# Varying a nanobody against ribonuclease HI

The target is bacterial ribonuclease HI: MASTPNSVTLYTDGACSMNPGPGGYGAVILYGDGRREELSAGYKMTTNNRMEIMGAIAALSHLQEPSQVLLYTDSRYMVDAMSKGWAKKWKANGWQRNAKEKAKNPDLWETMLTLCEKHQVTFQWVKAHAGNKENERCDRLAVAAYQNNPNLVDEGFGKF

The starting nanobody, numbered sequentially along its chain: QVQLQESGGGLVQAGDSLRLSCAASGRTSSIYAMGWFRQAPGKEREFVAASSIVQSYADSVKGRFTISRNNAKNTVYLQMNSLKPEDTAVYYCVAYPDVLSPGRRKPSEVDYWGQGTQVTVSS

Modelled complex:
């Protein structure tokens, strides 16, 4: 018998206090069988955009089996990069955004693209702070993660 | 093609802390993620933690163990706090060449194994 695809809904959010500065991400995972999990982590020095992408990476990496995923985020940067094919174009062009500028965060985009080969991911934008309960939970997790003396190092910060 | 060298194991008392280290050598440019499994006497190897761009933990160690990584040194660390006798095991460093490592918690999905270091927690 062919296996039934796992259906999962993800909410992810990133936050960074001074950008760059201490930052964190929060994620909520809603499984098709009704289970719910939360993830978060805080980093000493990072950026807002890096935390947004890393939150999605953390949630996708947490999934044990190939899944059909609907991922909600308030990051237009991430939704556009993935849905409009920007990340793929940057990778194909040696991580150049244009003739003069390199794409930012190539380490994260390479990881994200590989995860999206394993999972079927649809990225959906949601408006921040507009009453979406799970998006607001992710924001609180992200902020709490960096407010409690974060000790993790974002190894890719400052290198790209 | 990748060699993993663990250090830092030993005998400690319940409630103590211990820090494990693992250095990778060889074709380290192909390593995406590093982590730890453990094998208690009479049990199968079980996932403990993994570090890539993000970190993941087995439920039994969340809040007590912290994984970290120094990519420049190809080294992963496991800080183990509030140790319990149930944490007694051989701890194996592991390495993964691809991005899927946080979701790869079965021993059969691990690409590279260290030789292991013994951690013994007495009552």
């Amino acid at each position: 018998m062919a296996s039934t695809p796992n259906s999962v809904t993800l909410y992810t959010d990133g936050a960074c206090s001074m950008n760059p500065g201490p930052g964190g991400y929060g994620a909520v995972i809603l499984y098709g069988d009704g289970r719910r999990e939360e993830l978060s982590a805080g980093y000493k020095m990072t950026t807002n955009n890096r935390m947004e992408i890393m939150g999605a990476i953390a949630a996708l990496s947490h999934l044990q089996e190939p899944s059909q995923v609907l991922l909600y985020t308030d990051s237009r940067y991430m939704v556009d990069a993935m849905s409009k094919g920007w990340a793929k174009k940057w990778k194909a062009n040696g991580w150049q955004r244009n003739a003069k500028e390199k794409a930012k965060n190539p380490d994260l985009w390479e990881t994200m693209l590989t995860l999206c080969e394993k999972h079927q991911v649809t990225f959906q934008w949601v408006k921040a702070h507009a009453g979406n309960k799970e998006n607001e939970r992710c924001d609180r997790l992200a902020v709490a993660a960096y407010q409690n003396n974060p000790n993790l190092v974002d190894e890719g910060f400052g290198k790209f | 093609q990748v060699q993993l060298q663990e250090s830092g194991g030993g005998l400690v008392q319940a409630g103590d802390s211990l820090r494990l280290s693992c250095a990778a050598s060889g074709r380290t440019s192909s390593i995406y993620a590093m982590g730890w499994f453990r094998q208690a006497p009479g049990k199968e190897r079980e996932f403990v933690a993994a570090s890539s761009i993000v970190q993941s933990y087995a439920d039994s160690v969340k809040g007590r163990f912290t994984i970290s990584r120094n990519n420049a040194k190809n080294t992963v660390y496991l800080q183990m706090n509030s140790l319990k006798p149930e944490d007694t095991a051989v701890y194996y460093c592991v390495a993964y060449p691809d991005v899927l490592s946080p979701g790869r918690r079965k021993p059969s999905e691990v690409d590279y194994w260290g030789q292991g270091t013994q951690v013994t927690v007495s009552s």

All structures and all shifts in binding described here come from computation, not from measurement.

## 1. Position 52

Q: The starting design is the first template. Its S52, in CDR2, has no lasting contact with the target. What follows from S to G at position 52?

A: The change is predicted to be neutral, and the template stays. Glycine makes no lasting contact either, so losing the hydroxyl seems to matter little here.

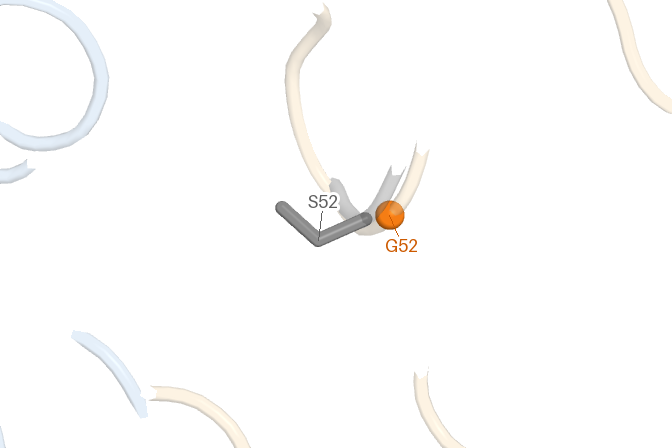
S to G at position 52, with no target residue near enough to draw; close-ups show the old side chain in gray, the new in orange and the target in blue. Throughout, dashed lines are the polar contacts of just the one model drawn; some don't hold up in repeat predictions, and the text doesn't count them.

## 2. Position 54

Q: The binder's V54, in CDR2, rests against the target's helical residues I57 and A58. How does V to F at position 54 fare?

A: This variant is expected to be a much weaker binder and is set aside. It has no reliably modelled placement on the target, so its contacts are unknown. An aromatic ring may need more room than this site offers.

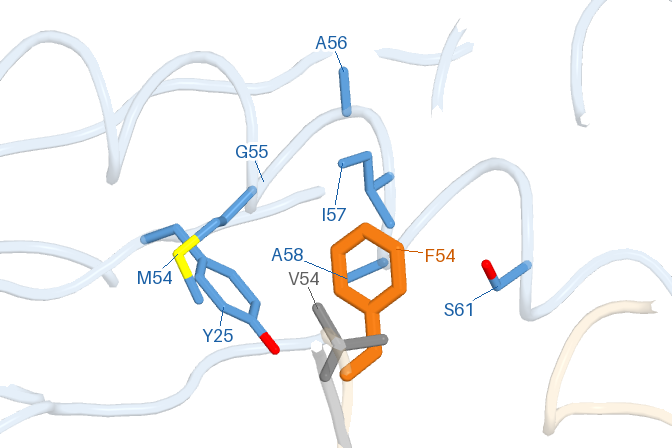
V to F at position 54, overlaid on the template's pose, near target Y25, M54, I57, A58 and S61.

## 3. Position 103

Q: G103 in CDR3 only grazes the target's S61, L63 and Q64. What does G to L at position 103 do?

A: It is predicted to be very harmful, and glycine stays. The leucine reaches target L115, while binder L100 meets target T111 and binder N71 gains a hydrogen bond to target E155. However, binder Y32 loses its hydrogen bond to T111, and binder V99 leaves target T114. The loop may depend on glycine's small size or backbone freedom.

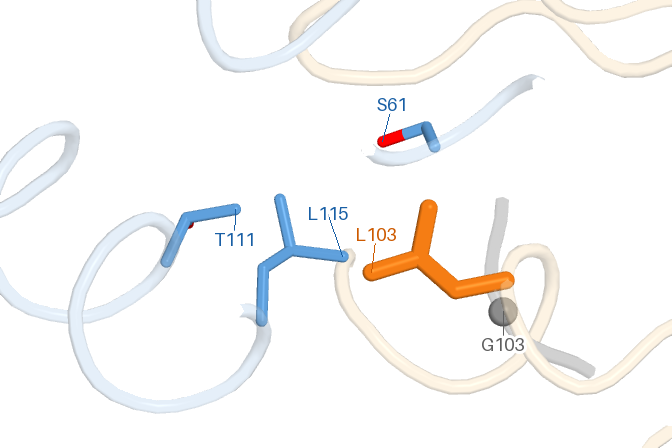
G to L at position 103, with the old binder overlaid on the new pose, beside target S61, T111 and L115.

## 4. Position 55

Q: Q55 in CDR2 hydrogen-bonds to the target's strand residue Y43 and lies against its loop residue L152. What comes of Q to W at position 55?

A: The change is expected to hurt badly and is dropped. Where this variant would sit is uncertain. Tryptophan's rigid bulk probably cannot reproduce the reach and hydrogen bonding of glutamine's slender amide side chain.

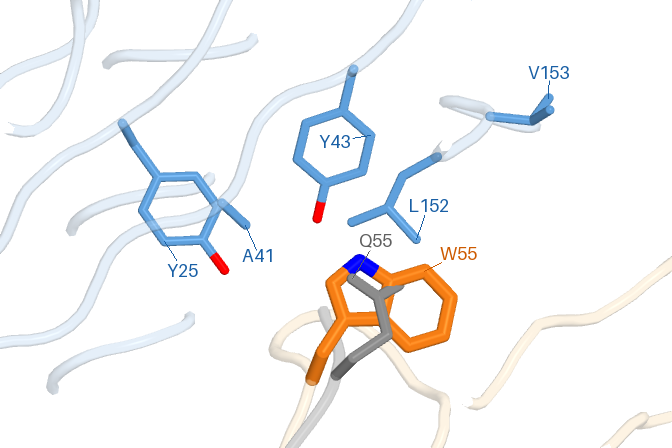
Q to W at position 55, overlaid on the template's pose, among target Y25, A41, Y43, L152 and V153.

## 5. Position 54

Q: The template's V54 still touches target I57 and A58. What about V to P at position 54?

A: Proline is predicted to be strongly deleterious, so valine remains. Again no trustworthy binding arrangement emerges. Proline is close to valine in size, but it restricts the backbone and lacks an amide hydrogen, which suggests that shape matters here as well as volume.

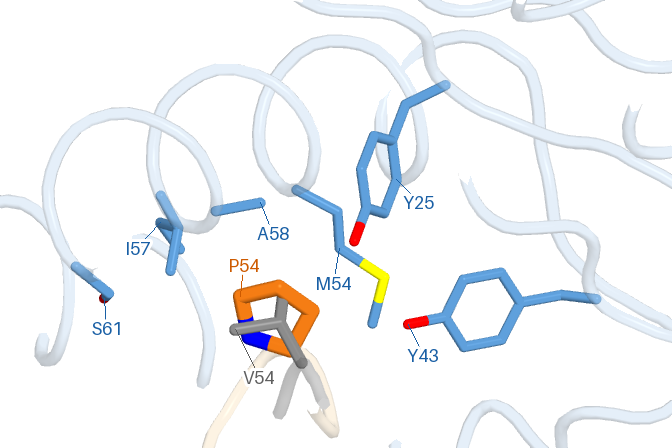
V to P at position 54, with target Y25, Y43, M54, I57, A58 and S61.

## 6. Position 53

Q: I53 in CDR2 nestles among the target's helical residues M54, D107, L108 and T111. How does I to L at position 53 compare?

A: A weaker binder is expected, and the template is kept. Leucine retains target L108 and T111, and its backbone hydrogen-bonds to target Y43, but it no longer touches M54 or D107. The two side chains are isomers, so isoleucine's branch near the backbone probably fits this site better.

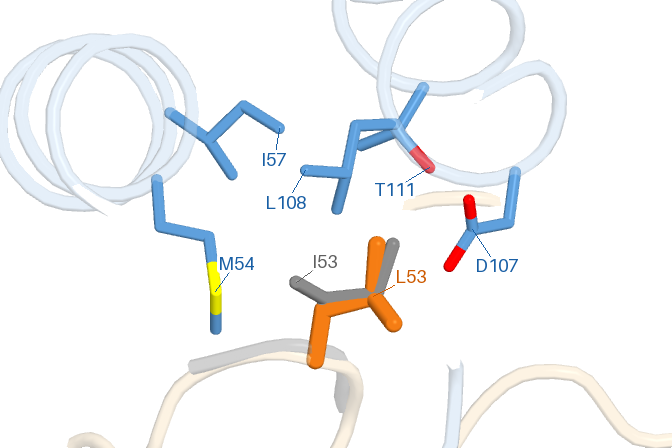
I to L at position 53, with target M54, I57, D107, L108 and T111.

## 7. Position 56

Q: S56 in CDR2 makes no consistent contact with the target. What happens with S to L at position 56?

A: The variant is expected to be a much stronger binder and becomes the template. Leucine settles against the target's helical S61 and H62, and binder R105 gains a hydrogen bond to the backbone of H62. The longer, nonpolar side chain probably covers surface that serine cannot reach, extending the patch held by CDR2.

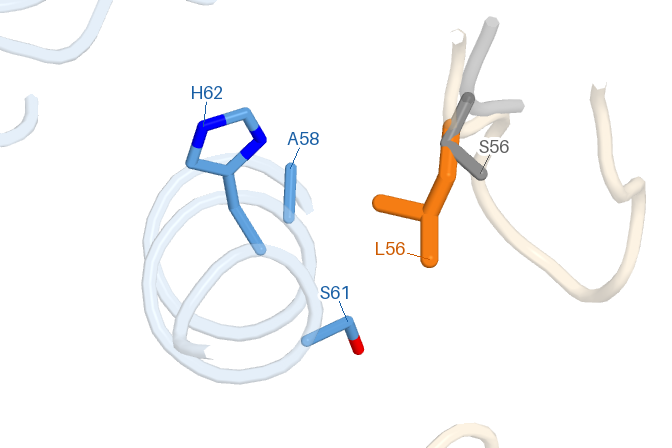
S to L at position 56, beside target A58, S61 and H62.

## 8. Position 52

Q: In the template carrying L56, S52 still has no regular partner on the target. What does S to G at position 52 do in this setting?

A: This time it is predicted to be harmful, and serine stays. Glycine makes no lasting contact, and binder L100 gains one with target T114, neither of which explains the decline. A change that looks harmless in one background need not be so in another.

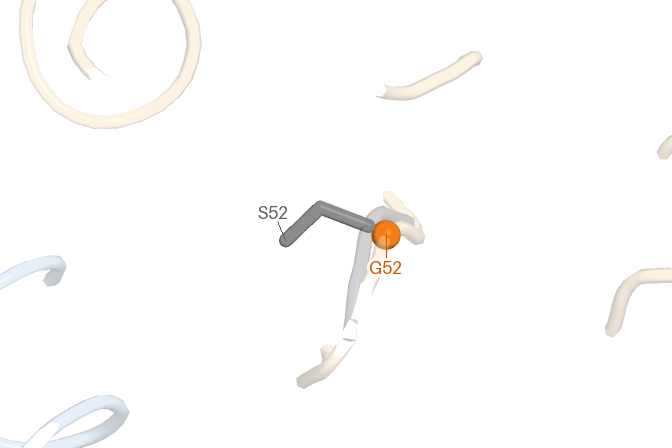
S to G at position 52, with no target residue close enough to show.

## 9. Position 56

Q: The binder's L56 lies against target S61 and H62. What is the effect of L to F at position 56?

A: It is expected to hurt, so leucine is retained. Phenylalanine touches the same residues, but the binder shifts. Binder Y32 and L100 meet target T111 and P66, respectively, and binder T66 hydrogen-bonds to target N151. Binder D59 moves away from the similarly charged target E37. Meanwhile, binder K62 loses its hydrogen bond to the backbone of target E38, and binder N71 leaves target E155. The ring may fit only by displacing the nanobody.

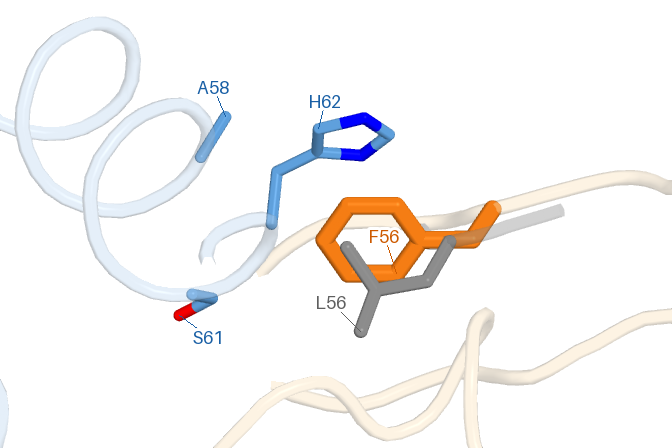
L to F at position 56, beside target A58, S61 and H62.

## 10. Position 102

Q: In the present template, P102 in CDR3 touches the target's Q64, E65, P66 and H119. Where does P to Y at position 102 lead?

A: The prediction is that it is harmless but no advance, and the template stands. Tyrosine leans on target S61 instead. Binder L100 gains target T114, while binder R105 loses its hydrogen bond to the backbone of target H62. The gains and losses may roughly cancel.

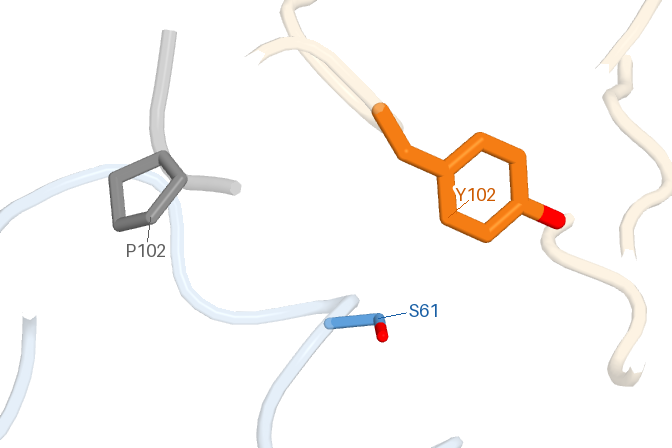
P to Y at position 102, with the old binder overlaid on the new pose, near target S61.

## 11. Position 97

Q: P97 in CDR3 has no persistent contact with the target. How does P to N at position 97 turn out?

A: It is predicted to be beneficial, and the template now carries both L56 and N97. Asparagine also stays clear of the target, though binder L100 gains a contact with target T114. That contact also appears in variants that bring no benefit, so it is not a sufficient explanation. Releasing proline's backbone constraint may let CDR3 settle more comfortably.

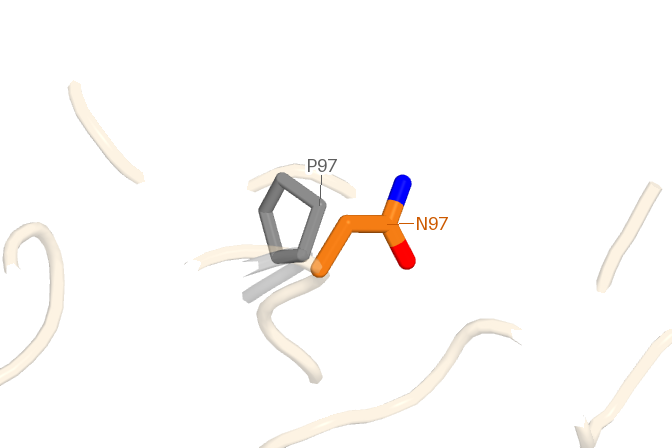
P to N at position 97, with no target residue within drawing range.

## 12. Position 104

Q: R104 in CDR3 sits near the target's K118, and both are positively charged. What results from R to H at position 104?

A: A neutral effect is predicted, and arginine stays. Histidine, usually uncharged, replaces the like-charge pairing with a hydrogen bond to K118. That sounds favorable, but long charged side chains can bend apart into water, so the original repulsion may cost little.

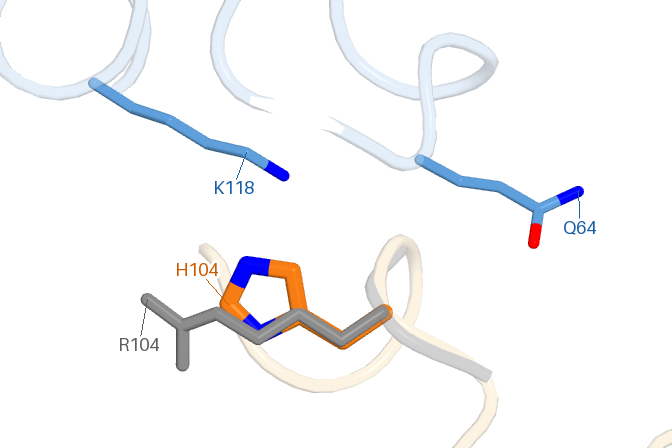
R to H at position 104, with target Q64 and K118.

## 13. Position 54

Q: The binder's V54 now contacts target Y25 as well as I57 and A58. What does V to L at position 54 bring?

A: Leucine is predicted to be highly deleterious and is not adopted. It keeps target I57 and A58 but loses Y25, and the binder moves. Binder I53 leaves target M54, binder L56 leaves target S61, and binder D59 draws away from target E37. Taken with phenylalanine and proline, this suggests a site closely matched to valine's compact, branched shape.

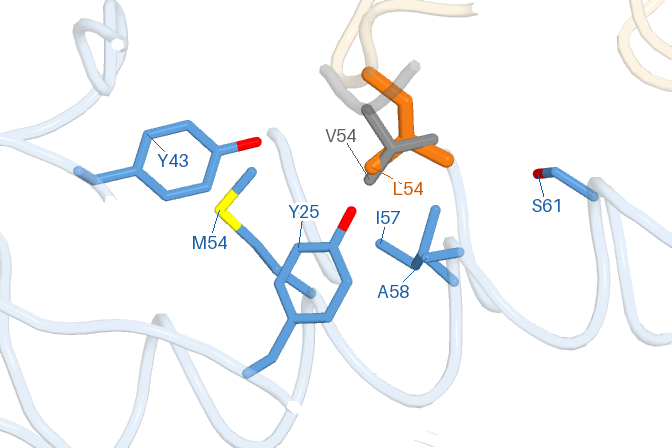
V to L at position 54, with target Y25, Y43, M54, I57, A58 and S61.

## 14. Position 105

Q: R105 in CDR3 hydrogen-bonds to both the backbone and the side chain of target H62, and rests on target Q64. How does R to F at position 105 fare?

A: A far weaker binder is expected, leaving the template as it is. Phenylalanine keeps Q64 but cannot form those hydrogen bonds. Binder V99, S101 and P102 pick up target T111, K118 and E65, respectively, yet binder L100 loses target T114, L115 and K118. Arginine likely acts as a polar anchor that positions the whole loop.

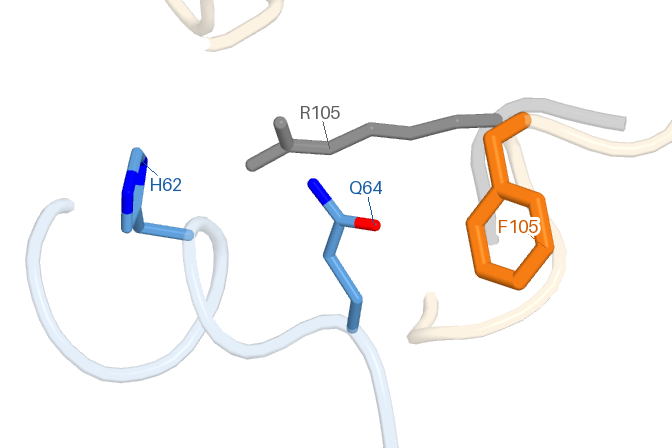
R to F at position 105, beside target H62 and Q64.

## 15. Position 103

Q: With L56 and N97 in place, binder G103 still just brushes target S61, L63 and Q64. What follows from G to L at position 103 here?

A: Once more it is predicted to be very harmful, and glycine is kept. Leucine reaches target L115, binder L100 meets target T111, and binder N71 and R105 gain hydrogen bonds to target E155 and the backbone of target S61, respectively. But binder V99 loses target T114, and both V99 and L100 lose L115. The new side chain appears to crowd its neighbors off the helix.

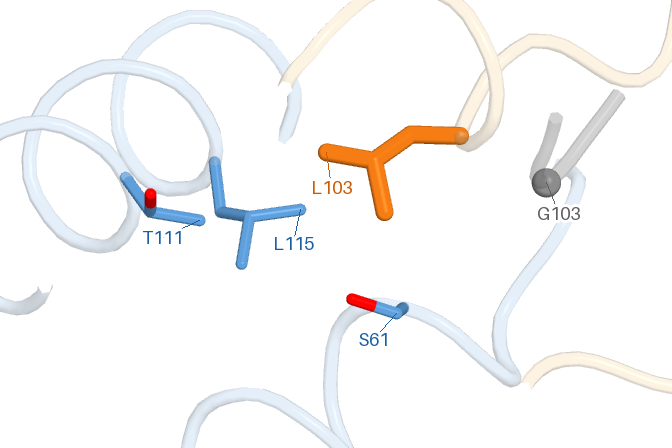
G to L at position 103, with the old binder overlaid on the new pose, near target S61, T111 and L115.

## What this target wants

The best design overall carries S to L at position 56 and P to N at position 97: QVQLQESGGGLVQAGDSLRLSCAASGRTSSIYAMGWFRQAPGKEREFVAASSIVQLYADSVKGRFTISRNNAKNTVYLQMNSLKPEDTAVYYCVAYNDVLSPGRRKPSEVDYWGQGTQVTVSS

It is expected to be a much stronger binder than the starting nanobody, and its interface is modelled with confidence.

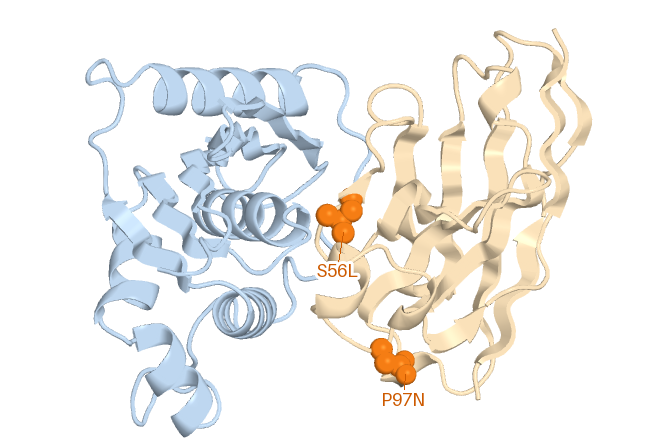
The final complex, with the target in pale blue, the binder in pale orange and the side chains that differ from the start as orange spheres.

In CDR2, the predictions favor closely fitting aliphatic side chains: I53 against target M54, L108 and T111, V54 against target Y25, I57 and A58, and L56 against target S61 and H62. Binder Q55 supplies a slim polar partner for target Y43. Framework residues K62 and N71 add hydrogen bonds to target E38 and E155, though neither is varied.

In CDR3, they favor nonpolar V99 and L100 along the target helix bearing T114 and L115, with R105 hydrogen-bonding to target H62. Glycine is preferred to leucine at binder position 103, and asparagine to proline at 97. Positions 102 and 104 tolerate the replacements tried.

The predictions argue against aromatic rings at binder positions 54, 55, 56 and 105, proline or leucine at 54, leucine at 53, and glycine at 52 once L56 is present. They favor reaching uncovered target surface with a side chain that leaves the existing contacts in place.